Interviewer: The target is FAD assembly factor SdhE from Pasteurellaceae: MAEYHKFRLEWDCRRGMLELDKVIMPFFQQHFDHLDDAQKATFVRLLAATDLQLFSWFFNRTPAPDLELQQMVDYIQEKLSN

The starting minibinder is: MSEEERLREKKERAERVFERLVPQGPEILKPYLRWLLQNAGDGGVEEAAREFRDFANYVLRKIVEQVKAVLEEDIQ

This is the structural model for those sequences.
């Protein structure tokens, strides 16, 4: 069921670093349902990254490995900067 | 920095990841069980228990994966 999968995604949004938890979980809670299917798939793929990779992309100006992931990182930062 | 110091710092980071994630398990598991029970039909208790166990195992696996990733980050 769709709700079942959202419980797994919610758990995947909980990271081992406070810096990431201040970004990823709030974005999931506020914006995930409004994403289109391609964006949702990209977000799910983003959650498969390690804490170190995510920290690098969000905070150390390290480019993500592809354009779709980079666009998602940028989008998340934009939505939570306000 | 010596190899011994690097290992100690990695262990400390791994411990912080563990300490951060473990308390959050009940935070997700209790609402999940509640959802399962609300959506179980008559005679669905065994299936709800199996689904809860499967999700609890998923929660534990993800905690272990997060800790393991910290411990392995400099070995690759």
């Amino acid at each position: 069921m769709a709700e079942y999968h959202k419980f797994r995604l919610e758990w995947d949004c909980r990271r081992g670093m406070l810096e990431l938890d201040k970004v990823i979980m709030p974005f999931f809670q506020q914006h995930f349902d409004h994403l289109d299917d391609a964006q949702k798939a990209t977000f799910v793929r983003l959650l498969a990254a390690t804490d170190l990779q995510l920290f690098s992309w969000f905070f150390n100006r390290t480019p993500a490995p592809d354009l779709e992931l980079q666009q998602m990182v940028d989008y998340i930062q934009e939505k939570l900067s306000n | 920095m010596s190899e011994e110091e690097r290992l100690r710092e990695k262990k400390e980071r791994a411990e912080r990841v563990f300490e951060r994630l473990v308390p959050q398990g009940p935070e997700i598991l209790k609402p999940y069980l509640r959802w399962l029970l609300q959506n179980a039909g008559d005679g669905g208790v065994e299936e709800a228990a199996r689904e809860f166990r499967d999700f609890a195992n998923y929660v534990l696996r993800k905690i272990v994966e997060q800790v393991k990733a910290v411990l392995e980050e400099d070995i690759q």

Designer: Every structure and every effect on binding here is a computational prediction rather than a measurement.

Interviewer: Good or bad for binding: G25V?

Designer: Very bad, by prediction. Gly25, in the binder's first helix, only grazes target Trp11, and with valine there is no reliable bound arrangement. A branched side chain may be too bulky there.

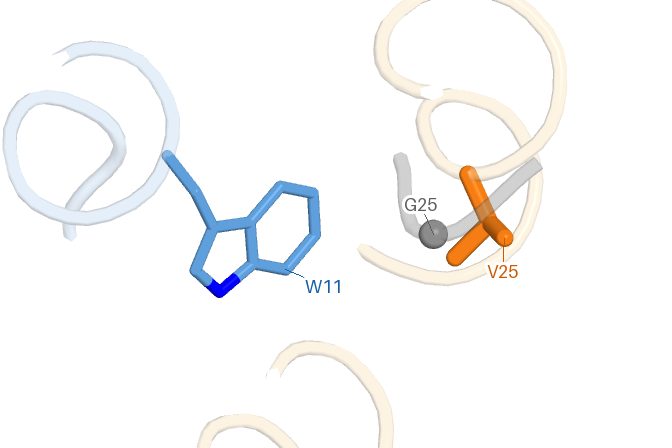
G25V beside target Trp11, with the old side chain gray, the new one orange and target residues blue. Throughout, dashed lines are the polar contacts of just the one model drawn; some don't hold up in repeat predictions, and the text doesn't count them.

Interviewer: How's binding affected by E72L?

Designer: It isn't, really, as modelled. Neither residue at this position in the binder's second helix keeps contact with the target. The parent stays.

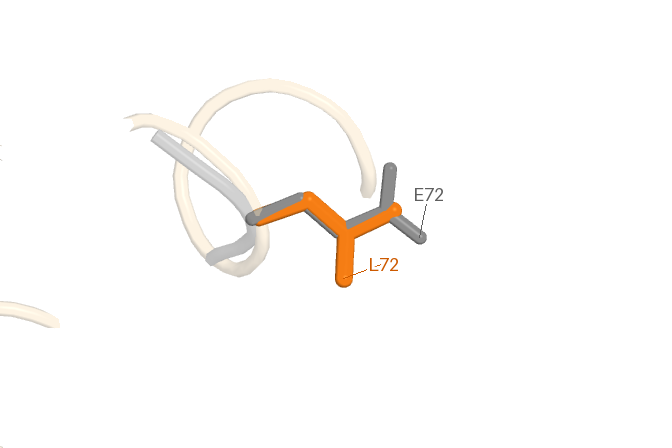
E72L, with no target residue close enough to draw.

Interviewer: Briefly: E27D and binding?

Designer: Predicted to impair it. Binder Glu27 forms a salt bridge with target Arg14, while the aspartate design has no dependable placement. The charge is unchanged, so shorter reach may be the problem.

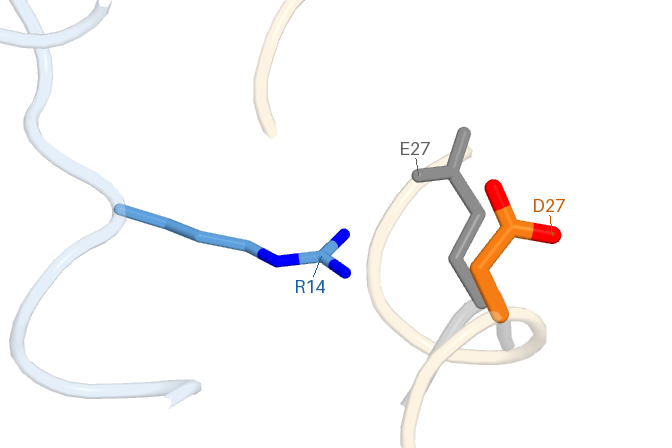
E27D beside target Arg14.

Interviewer: Should Q66L be avoided?

Designer: Yes, predicted binding drops sharply. Binder Gln66 brushes target Arg14, Arg15 and Asp51, and leucine leaves the docking uncertain. That charged patch probably prefers a polar neighbor.

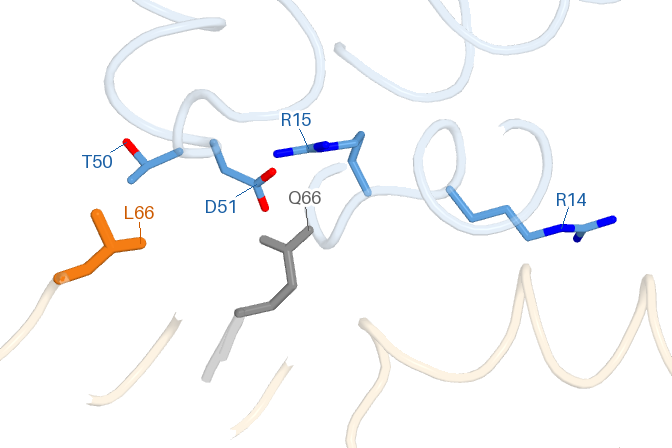
Q66L laid onto the parent's pose, with target Arg14, Arg15, Thr50 and Asp51.

Interviewer: Good or bad for binding: P31A?

Designer: Good, by prediction, and this becomes the parent. Both residues only skim target Phe7. Elsewhere, binder Gln66 gains a hydrogen bond to the backbone of target Arg14, while binder Ile28 comes off target Phe7. Removing proline may let the first helix form more regularly.

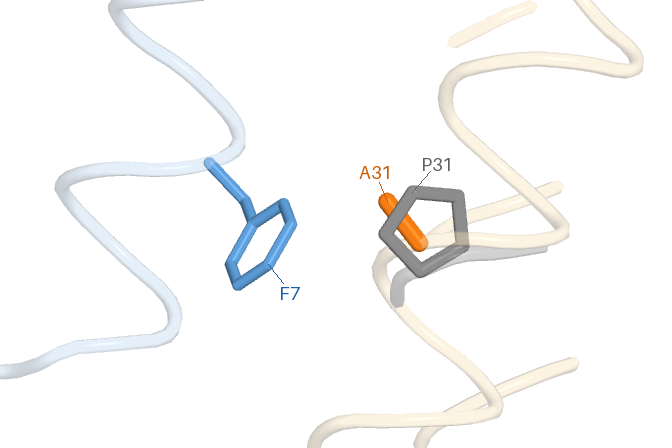
P31A beside target Phe7.

Interviewer: How's binding affected by L21A?

Designer: Negatively, as computed. Binder Leu21 rests against target Arg14 and Arg15, whereas alanine just grazes target Trp11. Binder Arg20 gains a hydrogen bond to the target's Arg15 backbone but leaves its Gly16 and Met17. Alanine seems too small to cover this target loop.

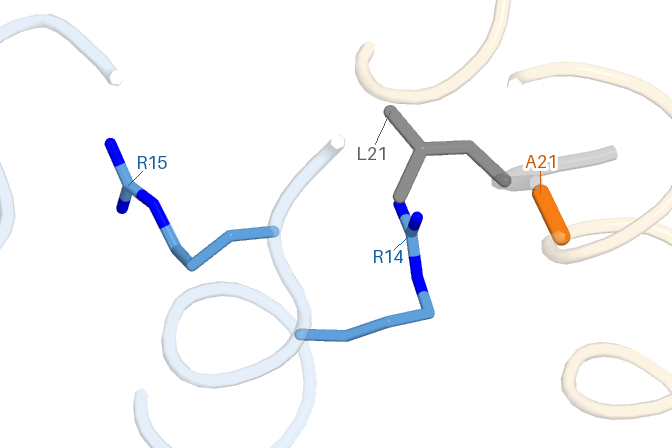
L21A beside target Arg14 and Arg15.

Interviewer: Briefly: D54Q+F55W+K62Q+Q66A and binding?

Designer: Predicted to impair it severely, with no convincing complex. In the parent's second helix, Asp54 skims target Arg8, Phe55 lies against target Phe7 and Arg8, Lys62 meets target Trp11 and pairs with target Asp12, and Gln66 bonds to the target's backbone. Crowding and lost polar contacts could both matter, but no single replacement can be blamed.

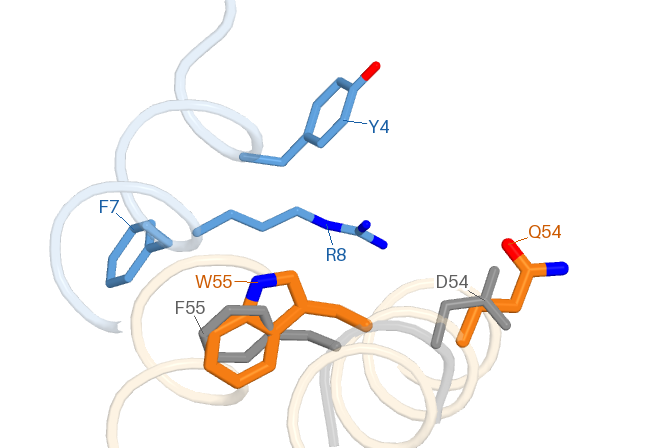
F55W and D54Q laid onto the parent's pose, with target Tyr4, Phe7 and Arg8.

Interviewer: Should R20A+Q24P+F55S+V59E be avoided?

Designer: Yes, expected binding falls steeply, and the placement becomes unreliable. In the parent, Arg20 forms a salt bridge with target Asp21, Gln24 hydrogen-bonds to target Arg14, and Phe55 and Val59 cover target Phe7 and Trp11 respectively. Trimming large side chains, putting proline in a helix and adding charge against an aromatic ring are all plausible costs.

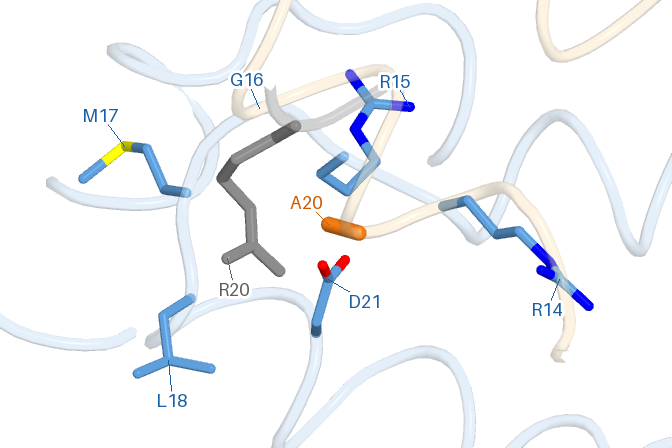
R20A laid onto the parent's pose, with target Arg14 through Leu18 and Asp21.

Interviewer: Good or bad for binding: G25A?

Designer: Good, as modelled, so it is carried forward. Like glycine, alanine hardly meets target Trp11, so contacts don't explain the gain. Alanine probably steadies the helix while fitting a space too tight for valine.

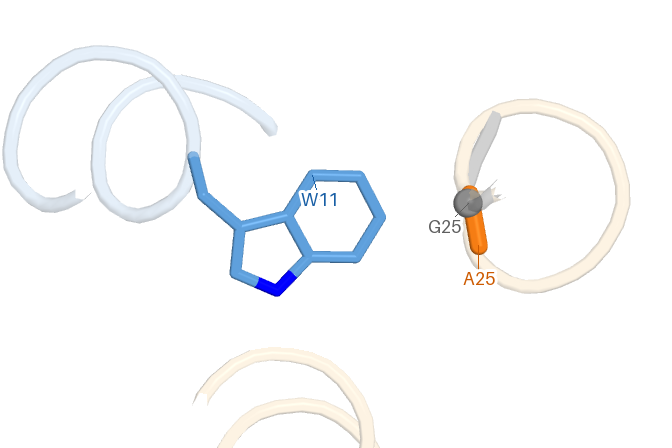
G25A beside target Trp11.

Interviewer: How's binding affected by K62L?

Designer: Very negatively, by prediction. Leucine still lies against target Trp11 and touches target Asp12, but cannot make lysine's salt bridge to it. Binder Tyr58 also loses its packing against that aspartate, and binder Gln66 its bond to the target's backbone. A greasy group seems a poor partner for this acid.

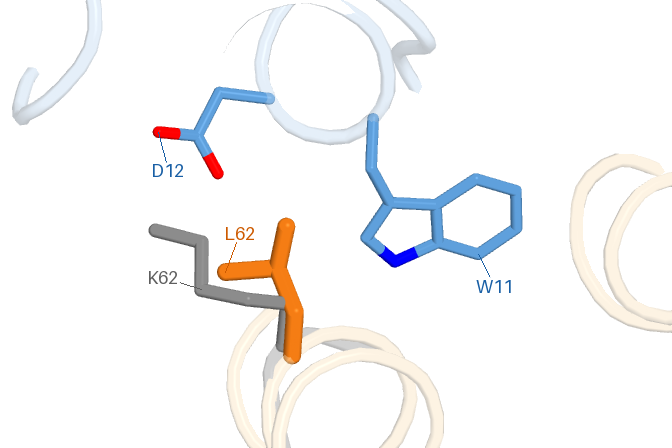
K62L beside target Trp11 and Asp12.

Interviewer: Briefly: Y32F+W35K+Q66R+D74P and binding?

Designer: Predicted to improve it, and all four join the parent. Binder Phe32 keeps tyrosine's contacts with target Tyr4 and Phe7. Binder Lys35, like tryptophan, lies along target Glu3 and Phe7, but adds a salt bridge to that glutamate and reaches target Tyr4, which binder Leu36 and Asn39 now also engage. Binder Arg66 bonds to the backbone of target Asp12 instead of Arg14 and leans on target Arg15 despite their like charges. Binder Pro74 makes no lasting contact. There are losses too, including binder Arg20's salt bridge, and the credit can't be divided.

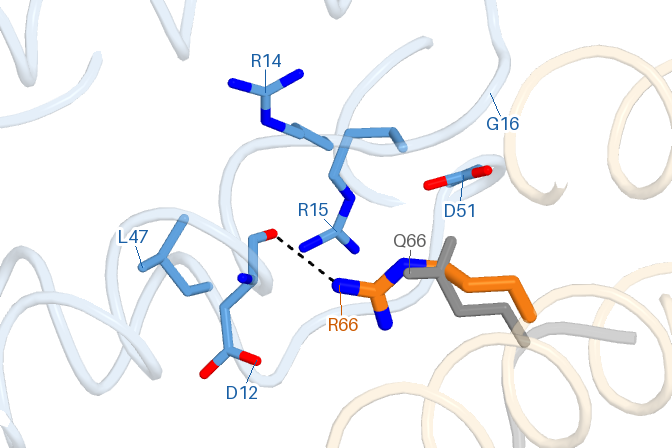
Q66R among target Asp12, Arg14, Arg15, Gly16, Leu47 and Asp51.

Interviewer: Should V17K+L21F+E73D+P74K be avoided?

Designer: Yes, computed binding drops heavily, even though binder Lys17 gains a salt bridge with target Asp51. Binder Phe21 trades leucine's contacts with target Arg15 and Gly16 for Trp11, binder Asp73 loses glutamate's contact with target Leu52, and binder Lys74 stays unengaged. Binder Arg66 also loses its backbone bond. Together these shifts apparently outweigh the new charge pair.

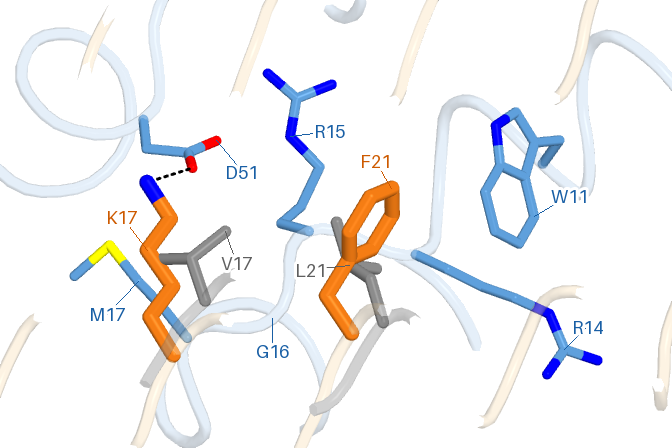
L21F and V17K with target Trp11, Arg14 through Met17 and Asp51.

Interviewer: Good or bad for binding: Q38K?

Designer: Neither, by prediction. Glutamine and lysine both lack steady target contact at this first-helix position, and the parent is retained.

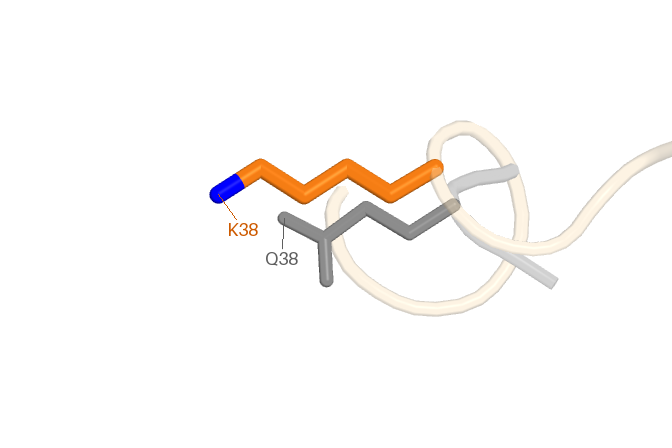
Q38K, with no target residue close enough to draw.

Interviewer: How's binding affected by R20L+A31L+D54N+Y58F?

Designer: Negatively, as modelled. Binder Leu20 adds contact with target Leu18, binder Leu31 settles against target Phe7, and binder Asn54 still only skims target Arg8. But binder Phe58 lacks the hydroxyl that bonds to target Asp12, which now pairs with binder Arg66. That missing bond is a plausible cost, though this design doesn't isolate it.

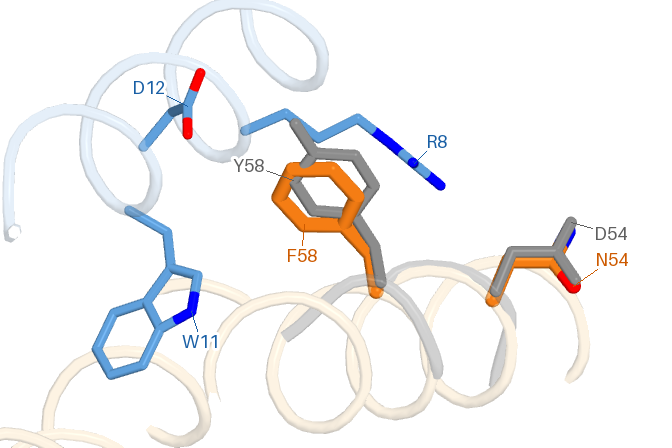
Y58F and D54N beside target Arg8, Trp11 and Asp12.

Interviewer: Briefly: K35H+N39V+E73F+P74L and binding?

Designer: Expected to impair it greatly, with no trustworthy docking. In the parent, Lys35 pairs with target Glu3, Asn39 hydrogen-bonds to target Tyr4, and Glu73 touches target Leu52. Mostly neutral histidine and nonpolar valine would probably give up those polar links, though the binder's loop replacements may contribute.

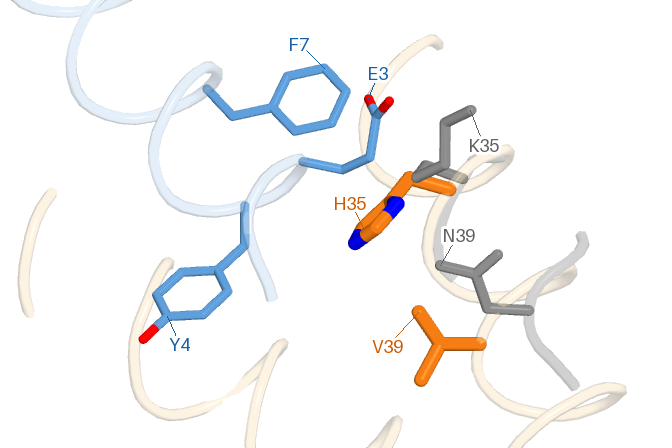
K35H and N39V beside target Glu3, Tyr4 and Phe7.

Interviewer: Should L21Y be avoided?

Designer: Yes, predicted binding drops. Yet tyrosine keeps leucine's contacts, adds target Trp11, and hydrogen-bonds to the backbone of target Arg14 and Gly16. Binder Arg20 regains its salt bridge, while binder Lys35 leaves target Tyr4. The contacts don't readily explain the decline.

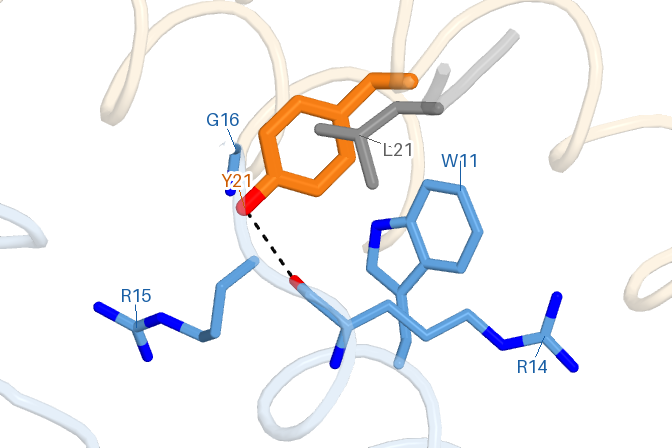
L21Y beside target Trp11, Arg14, Arg15 and Gly16.

Interviewer: Good or bad for binding: D42L?

Designer: Neither, as computed. This binder loop position has no persistent target contact with either residue, so the parent stands.

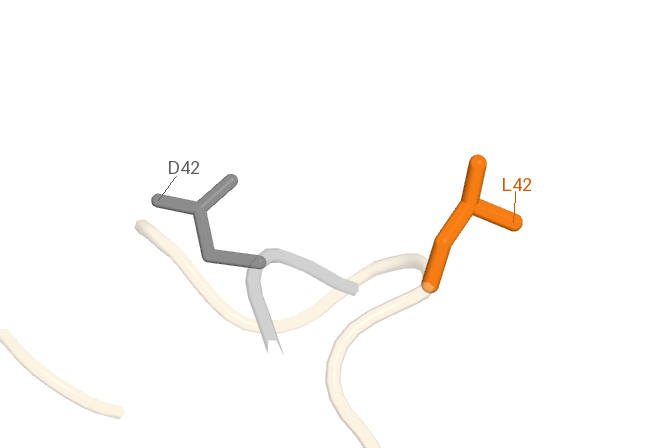
D42L with the parent laid onto the new pose and no target residue close enough to draw.

Interviewer: How's binding affected by E15R+K35S+D42E+V45P?

Designer: Hardly at all, by prediction, and the parent stays. Binder Ser35 still touches target Phe7 and replaces the salt bridge to target Glu3 with a hydrogen bond, which may compensate. Binder positions 35, 36 and 39 let go of target Tyr4. The other replacements make no steady target contact.

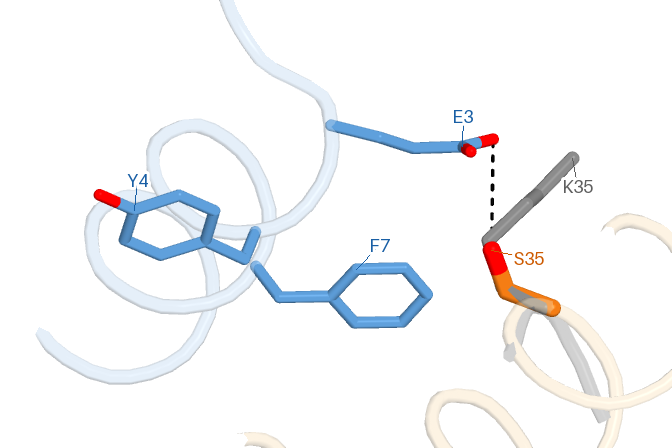
K35S beside target Glu3, Tyr4 and Phe7.

Interviewer: Which design comes out best overall?

Designer: The one carrying G25A+P31A+Y32F+W35K+Q66R+D74P. It has a confidently modelled interface and is predicted to bind far better than the start: MSEEERLREKKERAERVFERLVPQAPEILKAFLRKLLQNAGDGGVEEAAREFRDFANYVLRKIVERVKAVLEEPIQ

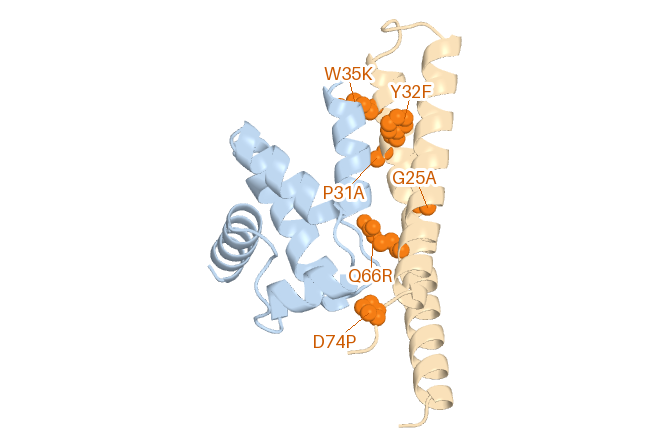
The final complex, with the target pale blue, the binder pale orange and side chains that differ from the start as orange spheres.

Interviewer: What does this target want from a binder?

Designer: The predictions favor two helices covering the target's Tyr4, Phe7 and Trp11 with hydrophobic side chains, here binder Ile28, Phe32, Phe55, Val59 and Ile63. Alanine is preferred to glycine or valine at binder position 25, and to proline at 31.

Around that core they favor polar partners: binder Tyr58 and Lys62 near target Asp12, binder Gln24 and Glu27 near target Arg14, a hydrogen-bond donor at binder position 35 for target Glu3, and a long polar side chain at 66 that reaches the target's backbone. At binder position 21, leucine suits the target's Arg14 to Gly16 loop better than alanine or tyrosine.

They argue against leucine at binder positions 62 and 66, and against shortening Glu27. The replacements at binder positions 38, 42 and 72, which lack steady target contact, make little predicted difference.